Researcher: The target is an SCP2 domain-containing protein from Thermocrinis: MLKATSEDIKIELRALAHKLEEGHREKLTKISPPILVAIELPHSFEKVLFLVGEGKIKEVHQEDISDSKIYLGYREFKRLLEKPQRILQYIASGRVRIKGDLRRVLSSLEVLSE

The starting nanobody, numbered sequentially like the target, is: QVQLVESGGGLVQAGDSLRLSCAASGRTISDAIIGWFRQALGKEREFVAVIDTSLGSTYYTDSVKGRFTISRDNAKNTVYLQMNSLKPEDTAVYYCARMDSGYNVRLIRAEDYDYWGQGTQVTVSS

Modelled complex:
């Protein structure tokens, strides 16, 4: 029985980011300014950071490059990909944290979930 | 400029249903955070439900969860609150409100909402 390691999760997230960028390039140009997505890995204090918008999804290493940020765990991220409608429940319960402009973050998620 | 007008309130008996409407004018609701709040006599205005009209995401206060449903019709520029299994403690003036932007908001705080309707009275008798 295999359990996902932090490295396995990072590989999955990078592959997903690549697929989403290729599949949604035109939609990604509509996200401006870009938003930061910070995904917290299980069983560690590590995060994987993606800057999303202006035609791209790229991994970054600094959080301060965007004024609009969403912080969530890997599990919440996976659940939101399946059911984006859970977002307000997760914000209200503190499982998802938004720093900056909530409306812009939510609008960006709507664009990507089309 | 956004104007919000609530309608659909009234006097009903416990166990009944009502549907409230929040009709917006001046701006579309297609990319908005719209909430319902209520204020009972002698109490502070309290959070009931919120919807993000773009994603359709919703959140409810615990006391109405499972009984109330918030929804939207973007084409009619309207948000609804379907209230089922009404109880006397649901008696209040109901307000809809719109949040256009904010920093580090919690959704449940009335202070974070920018535009308010004038309210509609719901009275639930036992």
């Amino acid at each position: 029985m295999l359990k996902a390691t932090s490295e396995d999760i990072k590989i999955e997230l990078r592959a997903l980011a690549h697929k989403l960028e290729e599949g949604h390039r035109e939609k990604l140009t509509k996200i401006s300014p870009p938003i930061l997505v910070a995904i917290e890995l299980p069983h560690s204090f590590e995060k994987v950071l993606f800057l999303v918008g202006e035609g791209k999804i790229k991994e970054v290493h600094q959080e301060d490059i965007s004024d609009s940020k969403i912080y969530l765990g890997y599990r919440e991220f996976k659940r939101l990909l399946e059911k984006p409608q859970r977002i307000l429940q997760y914000i209200a319960s503190g499982r998802v944290r938004i720093k900056g402009d909530l409306r812009r973050v939510l609008s960006s998620l709507e664009v990507l979930s089309e | 400029q956004v104007q919000l007008v609530e309608s659909g309130g009234g006097l009903v008996q416990a166990g009944d249903s009502l549907r409230l409407s929040c009709a917006a004018s001046g701006r579309t609701i297609s990319d908005a955070i719209i909430g319902w709040f209520r204020q009972a006599l002698g109490k502070e205005r309290e959070f009931v439900a919120v919807i993000d009209t773009s994603l359709g995401s919703t959140y409810y206060t615990d006391s109405v969860k499972g009984r109330f449903t918030i929804s939207r019709d973007n084409a009619k520029n309207t948000v609804y609150l379907q209230m089922n299994s009404l109880k006397p403690e649901d008696t209040a003036v109901y307000y809809c409100a719109r949040m256009d932007s904010g920093y580090n908001v919690r959704l449940i705080r009335a202070e974070d909402y920018d535009y308010w309707g004038q309210g509609t009275q719901v009275t639930v008798s036992s």

Modeller: Every structure and outcome here is a computed prediction, not an experimental measurement.

Researcher: The binder's Asp52, in CDR2, rests against the target's Leu88 and Leu106. What does Asp52→Ser do?

Modeller: Computed binding goes up, and this mutant becomes the parent sequence. Serine only grazes those leucines, while the backbones of binder Leu55 and Ser57 gain hydrogen bonds to target Gln85. The benefit probably comes from removing a charge from a hydrophobic patch, where it is poorly solvated.

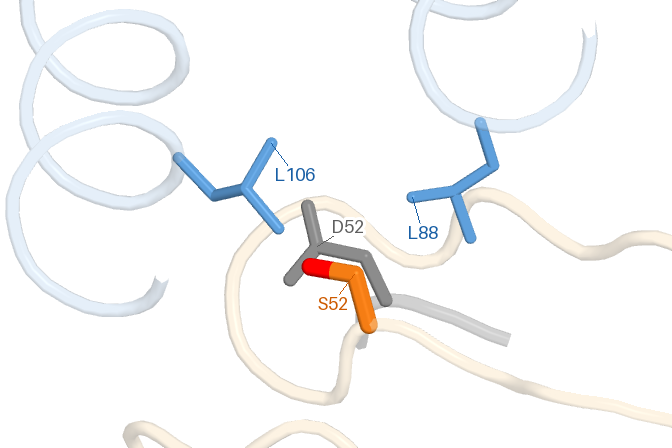
Asp52→Ser beside target Leu88 and Leu106, with the old side chain gray, the new one orange and target residues blue. These views use one predicted model apiece and draw its polar contacts as dashes; the description keeps to bonds found in a majority of the models.

Researcher: In CDR3, Asn104 forms a backbone-to-backbone hydrogen bond with target Ile98. What about Asn104→Leu?

Modeller: Predicted binding is unchanged, so the parent stays. Leucine keeps that bond, which needs no particular side chain, and adds a contact with target Lys99 that seems to matter little.

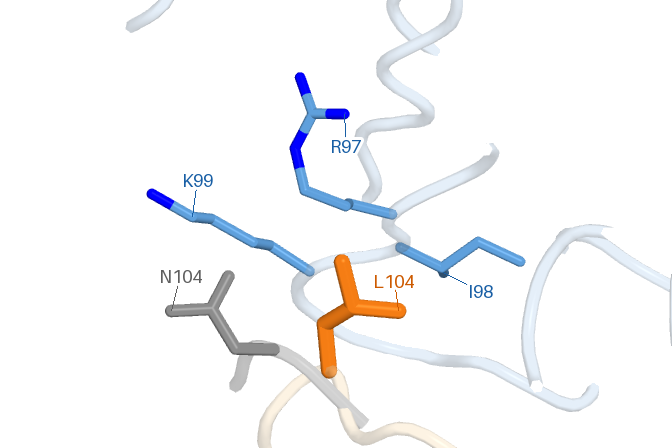
Asn104→Leu with target Arg97, Ile98 and Lys99.

Researcher: Asp31, in CDR1, meets target Arg103 through a salt bridge and a backbone hydrogen bond. And Asp31→Tyr?

Modeller: The calculation has no clear preference, and aspartate is retained. Tyrosine lies against target Arg103 and Ser107, so its packing may compensate for the lost polar bonds.

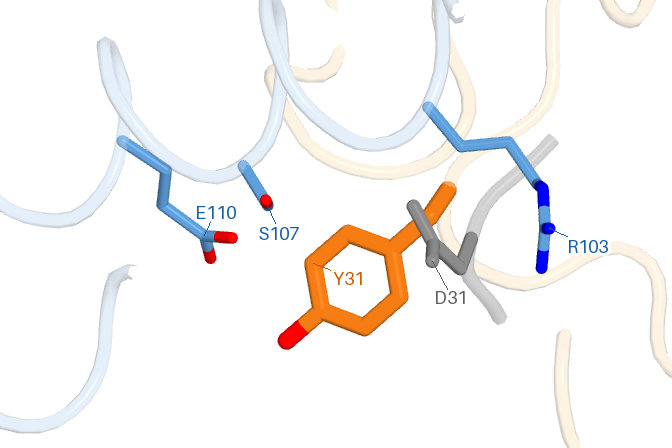
Asp31→Tyr with target Arg103, Ser107 and Glu110.

Researcher: The binder's Leu107, in CDR3, nestles against Leu88, Ile91 and Ala92 on a target helix. How does Leu107→Tyr fare?

Modeller: It is expected to reduce affinity and is dropped. Tyrosine still touches Leu88 and Ile91 and hydrogen-bonds to the helix backbone, but CDR2 loses its backbone bonds to target Gln85. This nonpolar spot probably suits leucine better than a larger, polar-tipped side chain.

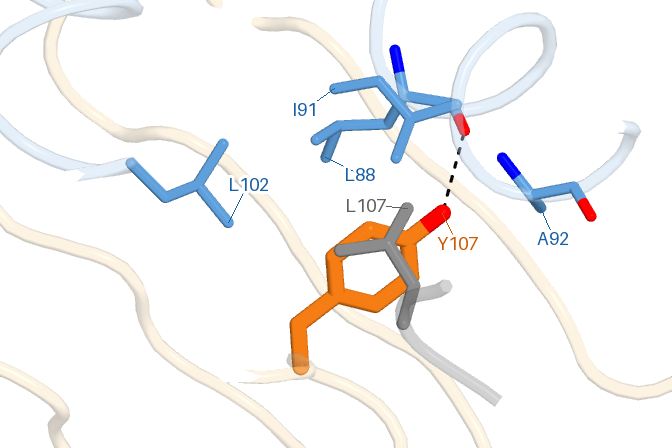
Leu107→Tyr with target Leu88, Ile91, Ala92 and Leu102.

Researcher: Ser57, in CDR2, touches target Gln85 and Leu88 and hydrogen-bonds to the Gln85 backbone. What happens with Ser57→Arg?

Modeller: Computed binding goes down sharply, and serine stays. The mutant cannot be placed on the target with confidence, so there are no new contacts to interpret. A long, charged side chain plausibly cannot fit where a small hydroxyl approaches the backbone.

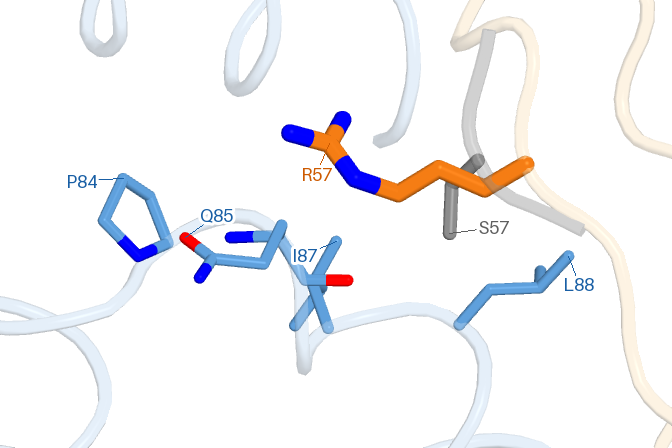
Ser57→Arg with target Pro84, Gln85, Ile87 and Leu88.

Researcher: Back at binder Leu107, against target Leu88, Ile91 and Ala92, what about Leu107→Arg?

Modeller: The calculation strongly disfavors it and yields no reliable binding arrangement. Leucine remains. As with tyrosine, the likely problem is extra length and polarity on a hydrophobic surface, now with a full charge.

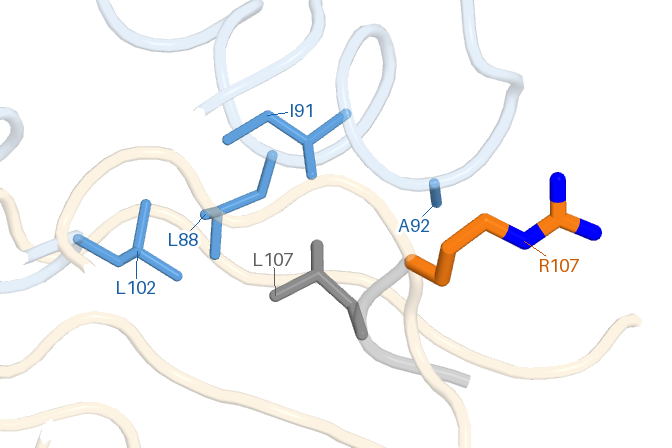
Leu107→Arg laid onto the earlier design's pose, with target Leu88, Ile91, Ala92 and Leu102.

Researcher: Tyr103, in CDR3, leans on target Lys99. What does Tyr103→Trp give?

Modeller: Predicted binding holds steady, and the parent is kept. Tryptophan covers target Lys99 and Gly100, suggesting that either aromatic ring can supply a flat face here.

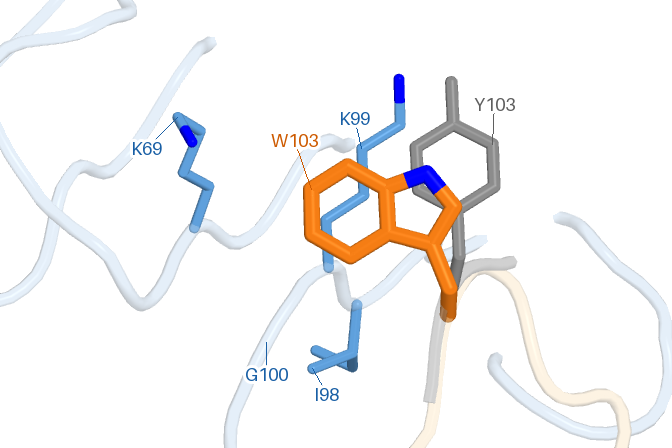
Tyr103→Trp with target Lys69, Ile98, Lys99 and Gly100.

Researcher: The binder's Ser52 only brushes target Leu88 and Leu106. And Ser52→Leu?

Modeller: Expected affinity is about the same, so serine stays. Leucine makes fuller contact with both, but CDR2's backbone bonds to target Gln85 disappear, perhaps cancelling the gain.

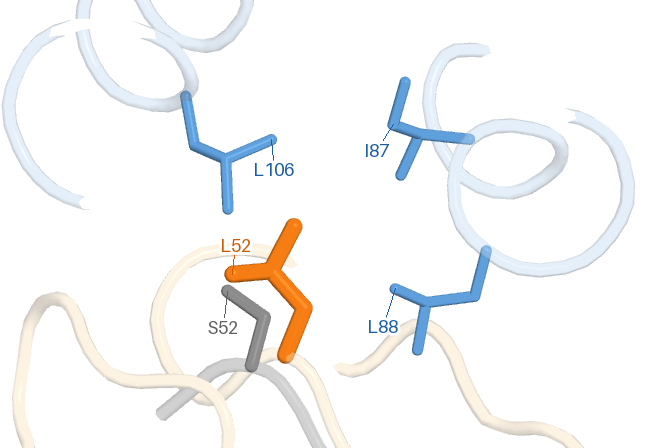
Ser52→Leu with target Ile87, Leu88 and Leu106.

Researcher: What about Ser57→Glu, replacing the binder serine that bonds to the backbone of target Gln85?

Modeller: It is predicted to weaken binding greatly and is discarded. The bound arrangement is again too uncertain to read. Since both charges fare badly, the position probably needs something small and neutral.

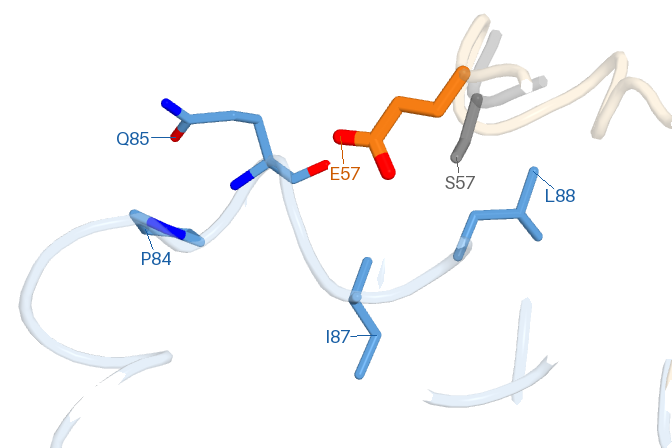
Ser57→Glu with target Pro84, Gln85, Ile87 and Leu88.

Researcher: Arg27, in CDR1, sits near another positive charge, target Arg103. How about Arg27→Leu?

Modeller: Computed binding hardly moves, and the mutation is not kept. Leucine makes no lasting contact with the target. The repulsion it removes was presumably weak.

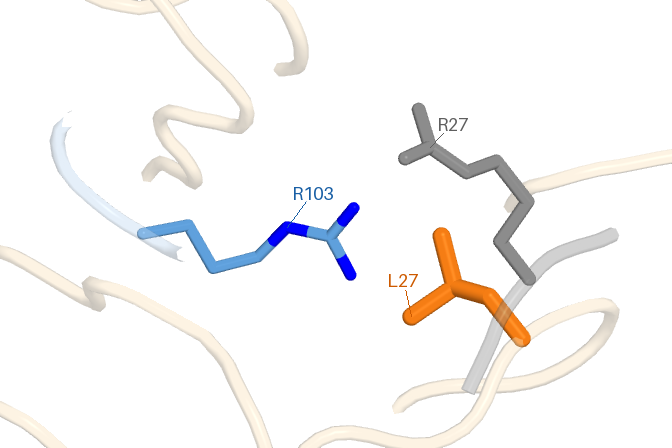
Arg27→Leu with target Arg103.

Researcher: Ser101, in CDR3, skims target Gly100, Asp101 and Leu102. What follows from Ser101→Gly?

Modeller: Predicted binding is unchanged, as is the parent. Glycine has no consistent contact with the target, which suggests the serine side chain contributes little.

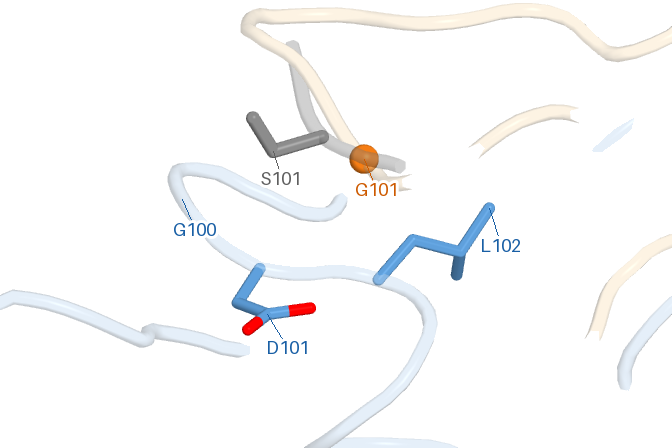
Ser101→Gly with target Gly100, Asp101 and Leu102.

Researcher: Next door, binder Gly102 shares a backbone hydrogen bond with target Gly100. What does Gly102→Thr do?

Modeller: It is expected to enhance affinity and joins Ser52 in the parent sequence. Threonine hydrogen-bonds to target Asp101 and the backbones of Leu102 and Arg103, and also packs against those last two residues. CDR3 shifts, giving up contacts with target Ile98 and Lys99. A short side chain bearing a hydroxyl and a methyl seems well suited to this spot, where a target loop enters a helix.

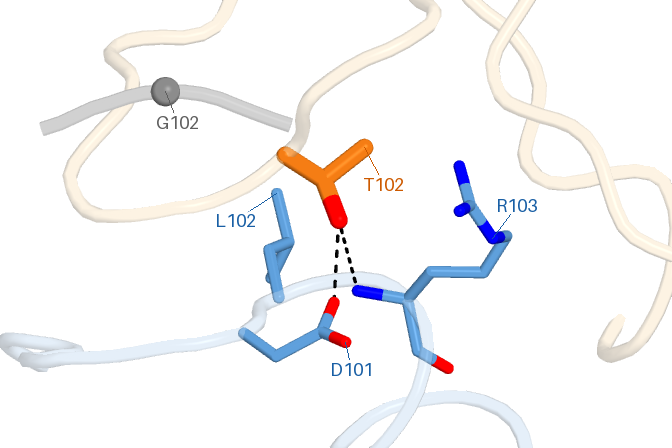
Gly102→Thr, with the old binder laid onto the new pose, beside target Asp101, Leu102 and Arg103.

Researcher: Ser54, in CDR2, makes only glancing contact with target Leu106, Ser107 and Glu110. And Ser54→Asn?

Modeller: Predicted binding is improved, and the parent sequence takes on Asn54 too. Asparagine hydrogen-bonds to target Glu110 and the Leu106 backbone, while binder Leu55 gains contact with Leu106. The longer amide probably reaches partners that serine could not.

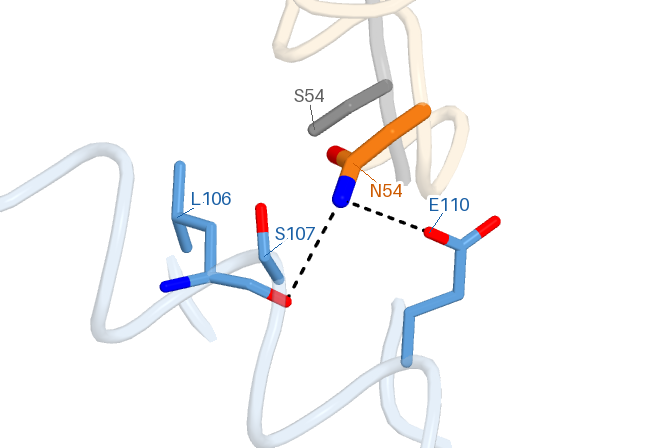
Ser54→Asn with target Leu106, Ser107 and Glu110.

Researcher: The binder's Tyr103 now lies over target Gly100 and Asp101. What about Tyr103→Glu?

Modeller: Computed binding drops steeply, so tyrosine stays. Glutamate touches only Gly100, and binder Asn54 loses its bond to the target's Leu106 backbone. Losing the ring is a likely cause, and a negative charge near target Asp101 may add to it.

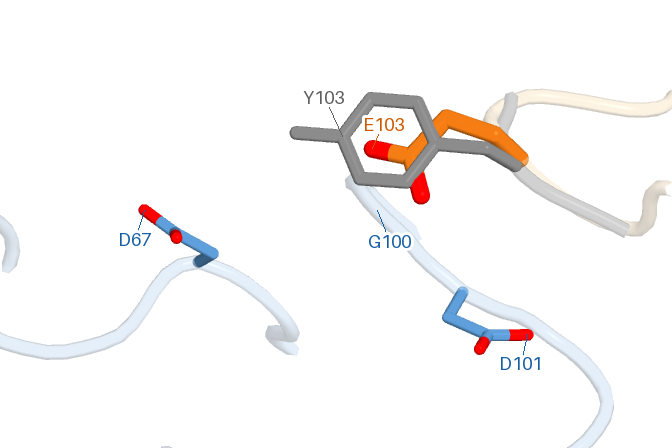
Tyr103→Glu with target Asp67, Gly100 and Asp101.

Researcher: Binder Thr102 bonds to target Asp101, Leu102 and Arg103. How does Thr102→Glu compare?

Modeller: It is strongly disfavored by the calculation and is set aside. Glutamate merely rests against target Gly100, and threonine's hydrogen bonds are gone. A carboxylate cannot donate a hydrogen bond as the hydroxyl does, and target Asp101 probably repels it.

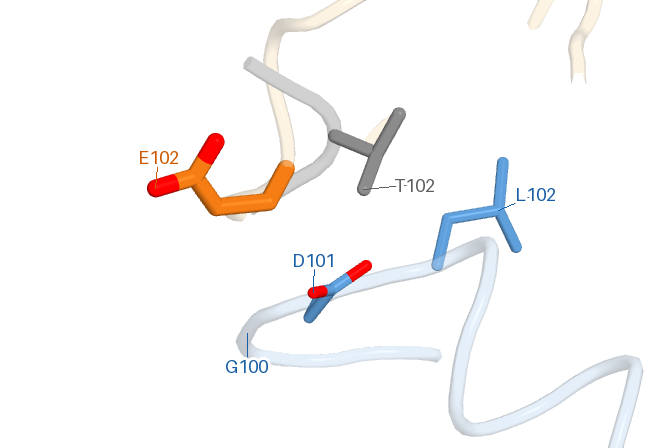
Thr102→Glu, with the old binder laid onto the new pose, beside target Gly100, Asp101 and Leu102.

Researcher: And Tyr103→Ser, at the binder ring covering target Gly100 and Asp101?

Modeller: Expected affinity falls a long way, and the parent stands. Serine scarcely reaches Gly100, and binder Asn54 again loses its bond to the target backbone. With tryptophan tolerated earlier, this points to a need for a broad aromatic surface, since even a neutral replacement suffers without one.

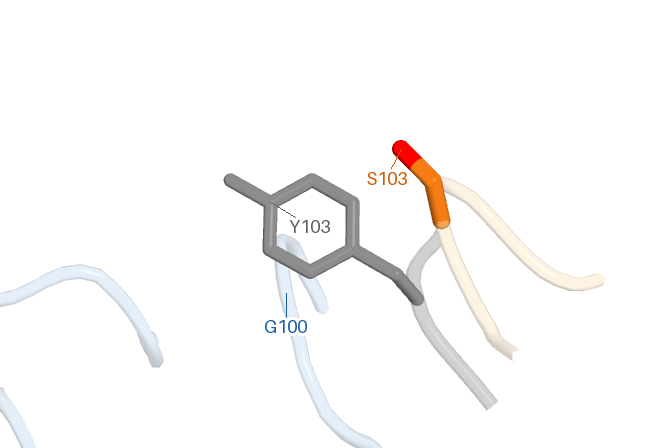
Tyr103→Ser, with the old binder laid onto the new pose, beside target Gly100.

Researcher: Thr58, in CDR2, lightly brushes target Gln85, Leu88 and Gln89. What of Thr58→Asn?

Modeller: The calculation rates the two alike, and threonine is kept. Asparagine is just as distant from those residues, so the position appears peripheral.

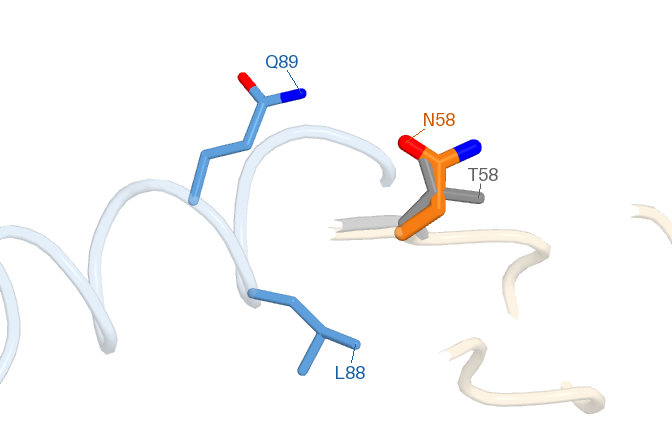
Thr58→Asn with target Leu88 and Gln89.

Researcher: Thr102→Gly restores the original binder residue where threonine holds target Asp101, Leu102 and Arg103. What happens?

Modeller: It is predicted to weaken binding severely, so Thr102 remains. Glycine only grazes target Gly100 and Asp101. Binder Asp100 loses its backbone bond to target Arg103, and even Asn54, over in CDR2, loses its bond to target Leu106. Threonine seems to steady the wider interface.

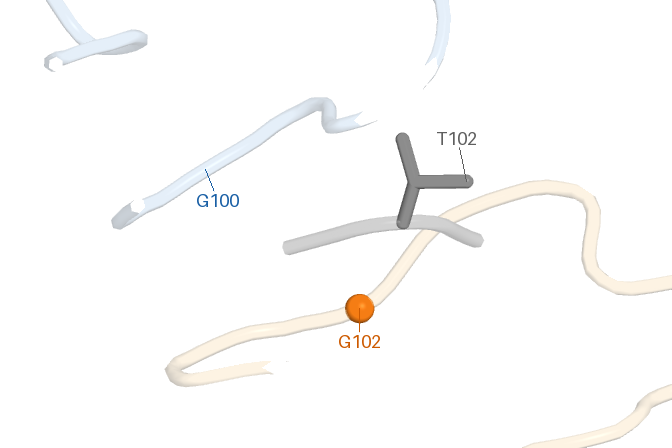
Thr102→Gly, with the old binder laid onto the new pose, beside target Gly100.

Researcher: Binder Ser52 still sits loosely by target Leu88 and Leu106. What about Ser52→Gln?

Modeller: Predicted binding is essentially unchanged, and serine stays. Glutamine also makes little contact, and a few interactions elsewhere loosen without evident cost. Serine, leucine and glutamine all performing alike suggests that aspartate's drawback was its charge.

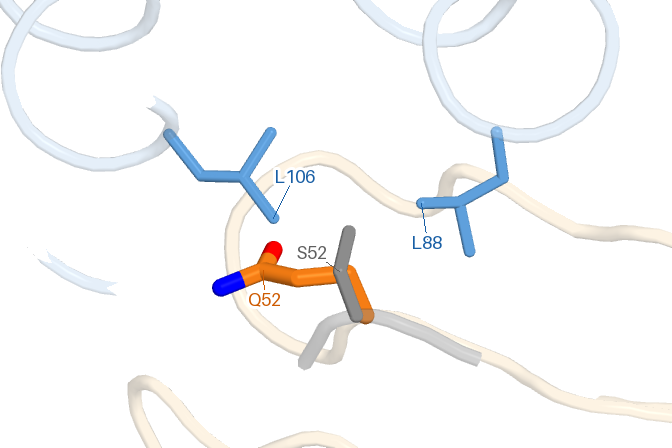
Ser52→Gln with target Leu88 and Leu106.

Researcher: Which design comes out best overall?

Modeller: The one combining Asp52→Ser, Gly102→Thr and Ser54→Asn. Its predicted binding is far better than the starting nanobody's, and its interface is modelled with confidence. The sequence is: QVQLVESGGGLVQAGDSLRLSCAASGRTISDAIIGWFRQALGKEREFVAVISTNLGSTYYTDSVKGRFTISRDNAKNTVYLQMNSLKPEDTAVYYCARMDSTYNVRLIRAEDYDYWGQGTQVTVSS

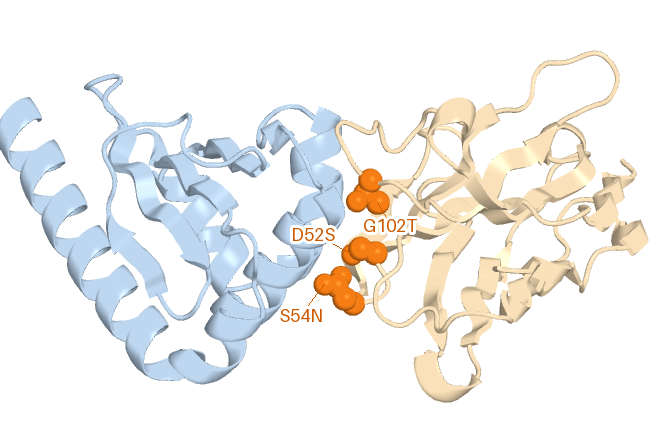
The final complex, with the target pale blue, the binder pale orange and side chains that differ from the start as orange spheres.

Researcher: What does this target want from a binder?

Modeller: The predictions favor covering its hydrophobic helical surface, around Leu88, Ile91, Leu102 and Leu106, with nonpolar groups. The binder's Ile33, Leu55, Tyr59, Val105 and Leu107 do this, though only Leu107 was varied, and there leucine is preferred to longer, more polar residues.

Around that patch, they favor neutral hydrogen-bonding side chains that reach the target's backbone: a small serine at binder position 57, asparagine at 54, which also engages target Glu110, and threonine at 102, which also engages target Asp101. Binder position 103 needs an aromatic ring over the loop at target Gly100, and 52 does best uncharged. Binder positions 27, 31, 58, 101 and 104 each tolerated the substitution tried.

The changes to avoid, by these predictions, are charged residues at binder positions 52, 57 and 107, acidic ones at 102 and 103, and trimming away the threonine at 102 or the ring at 103.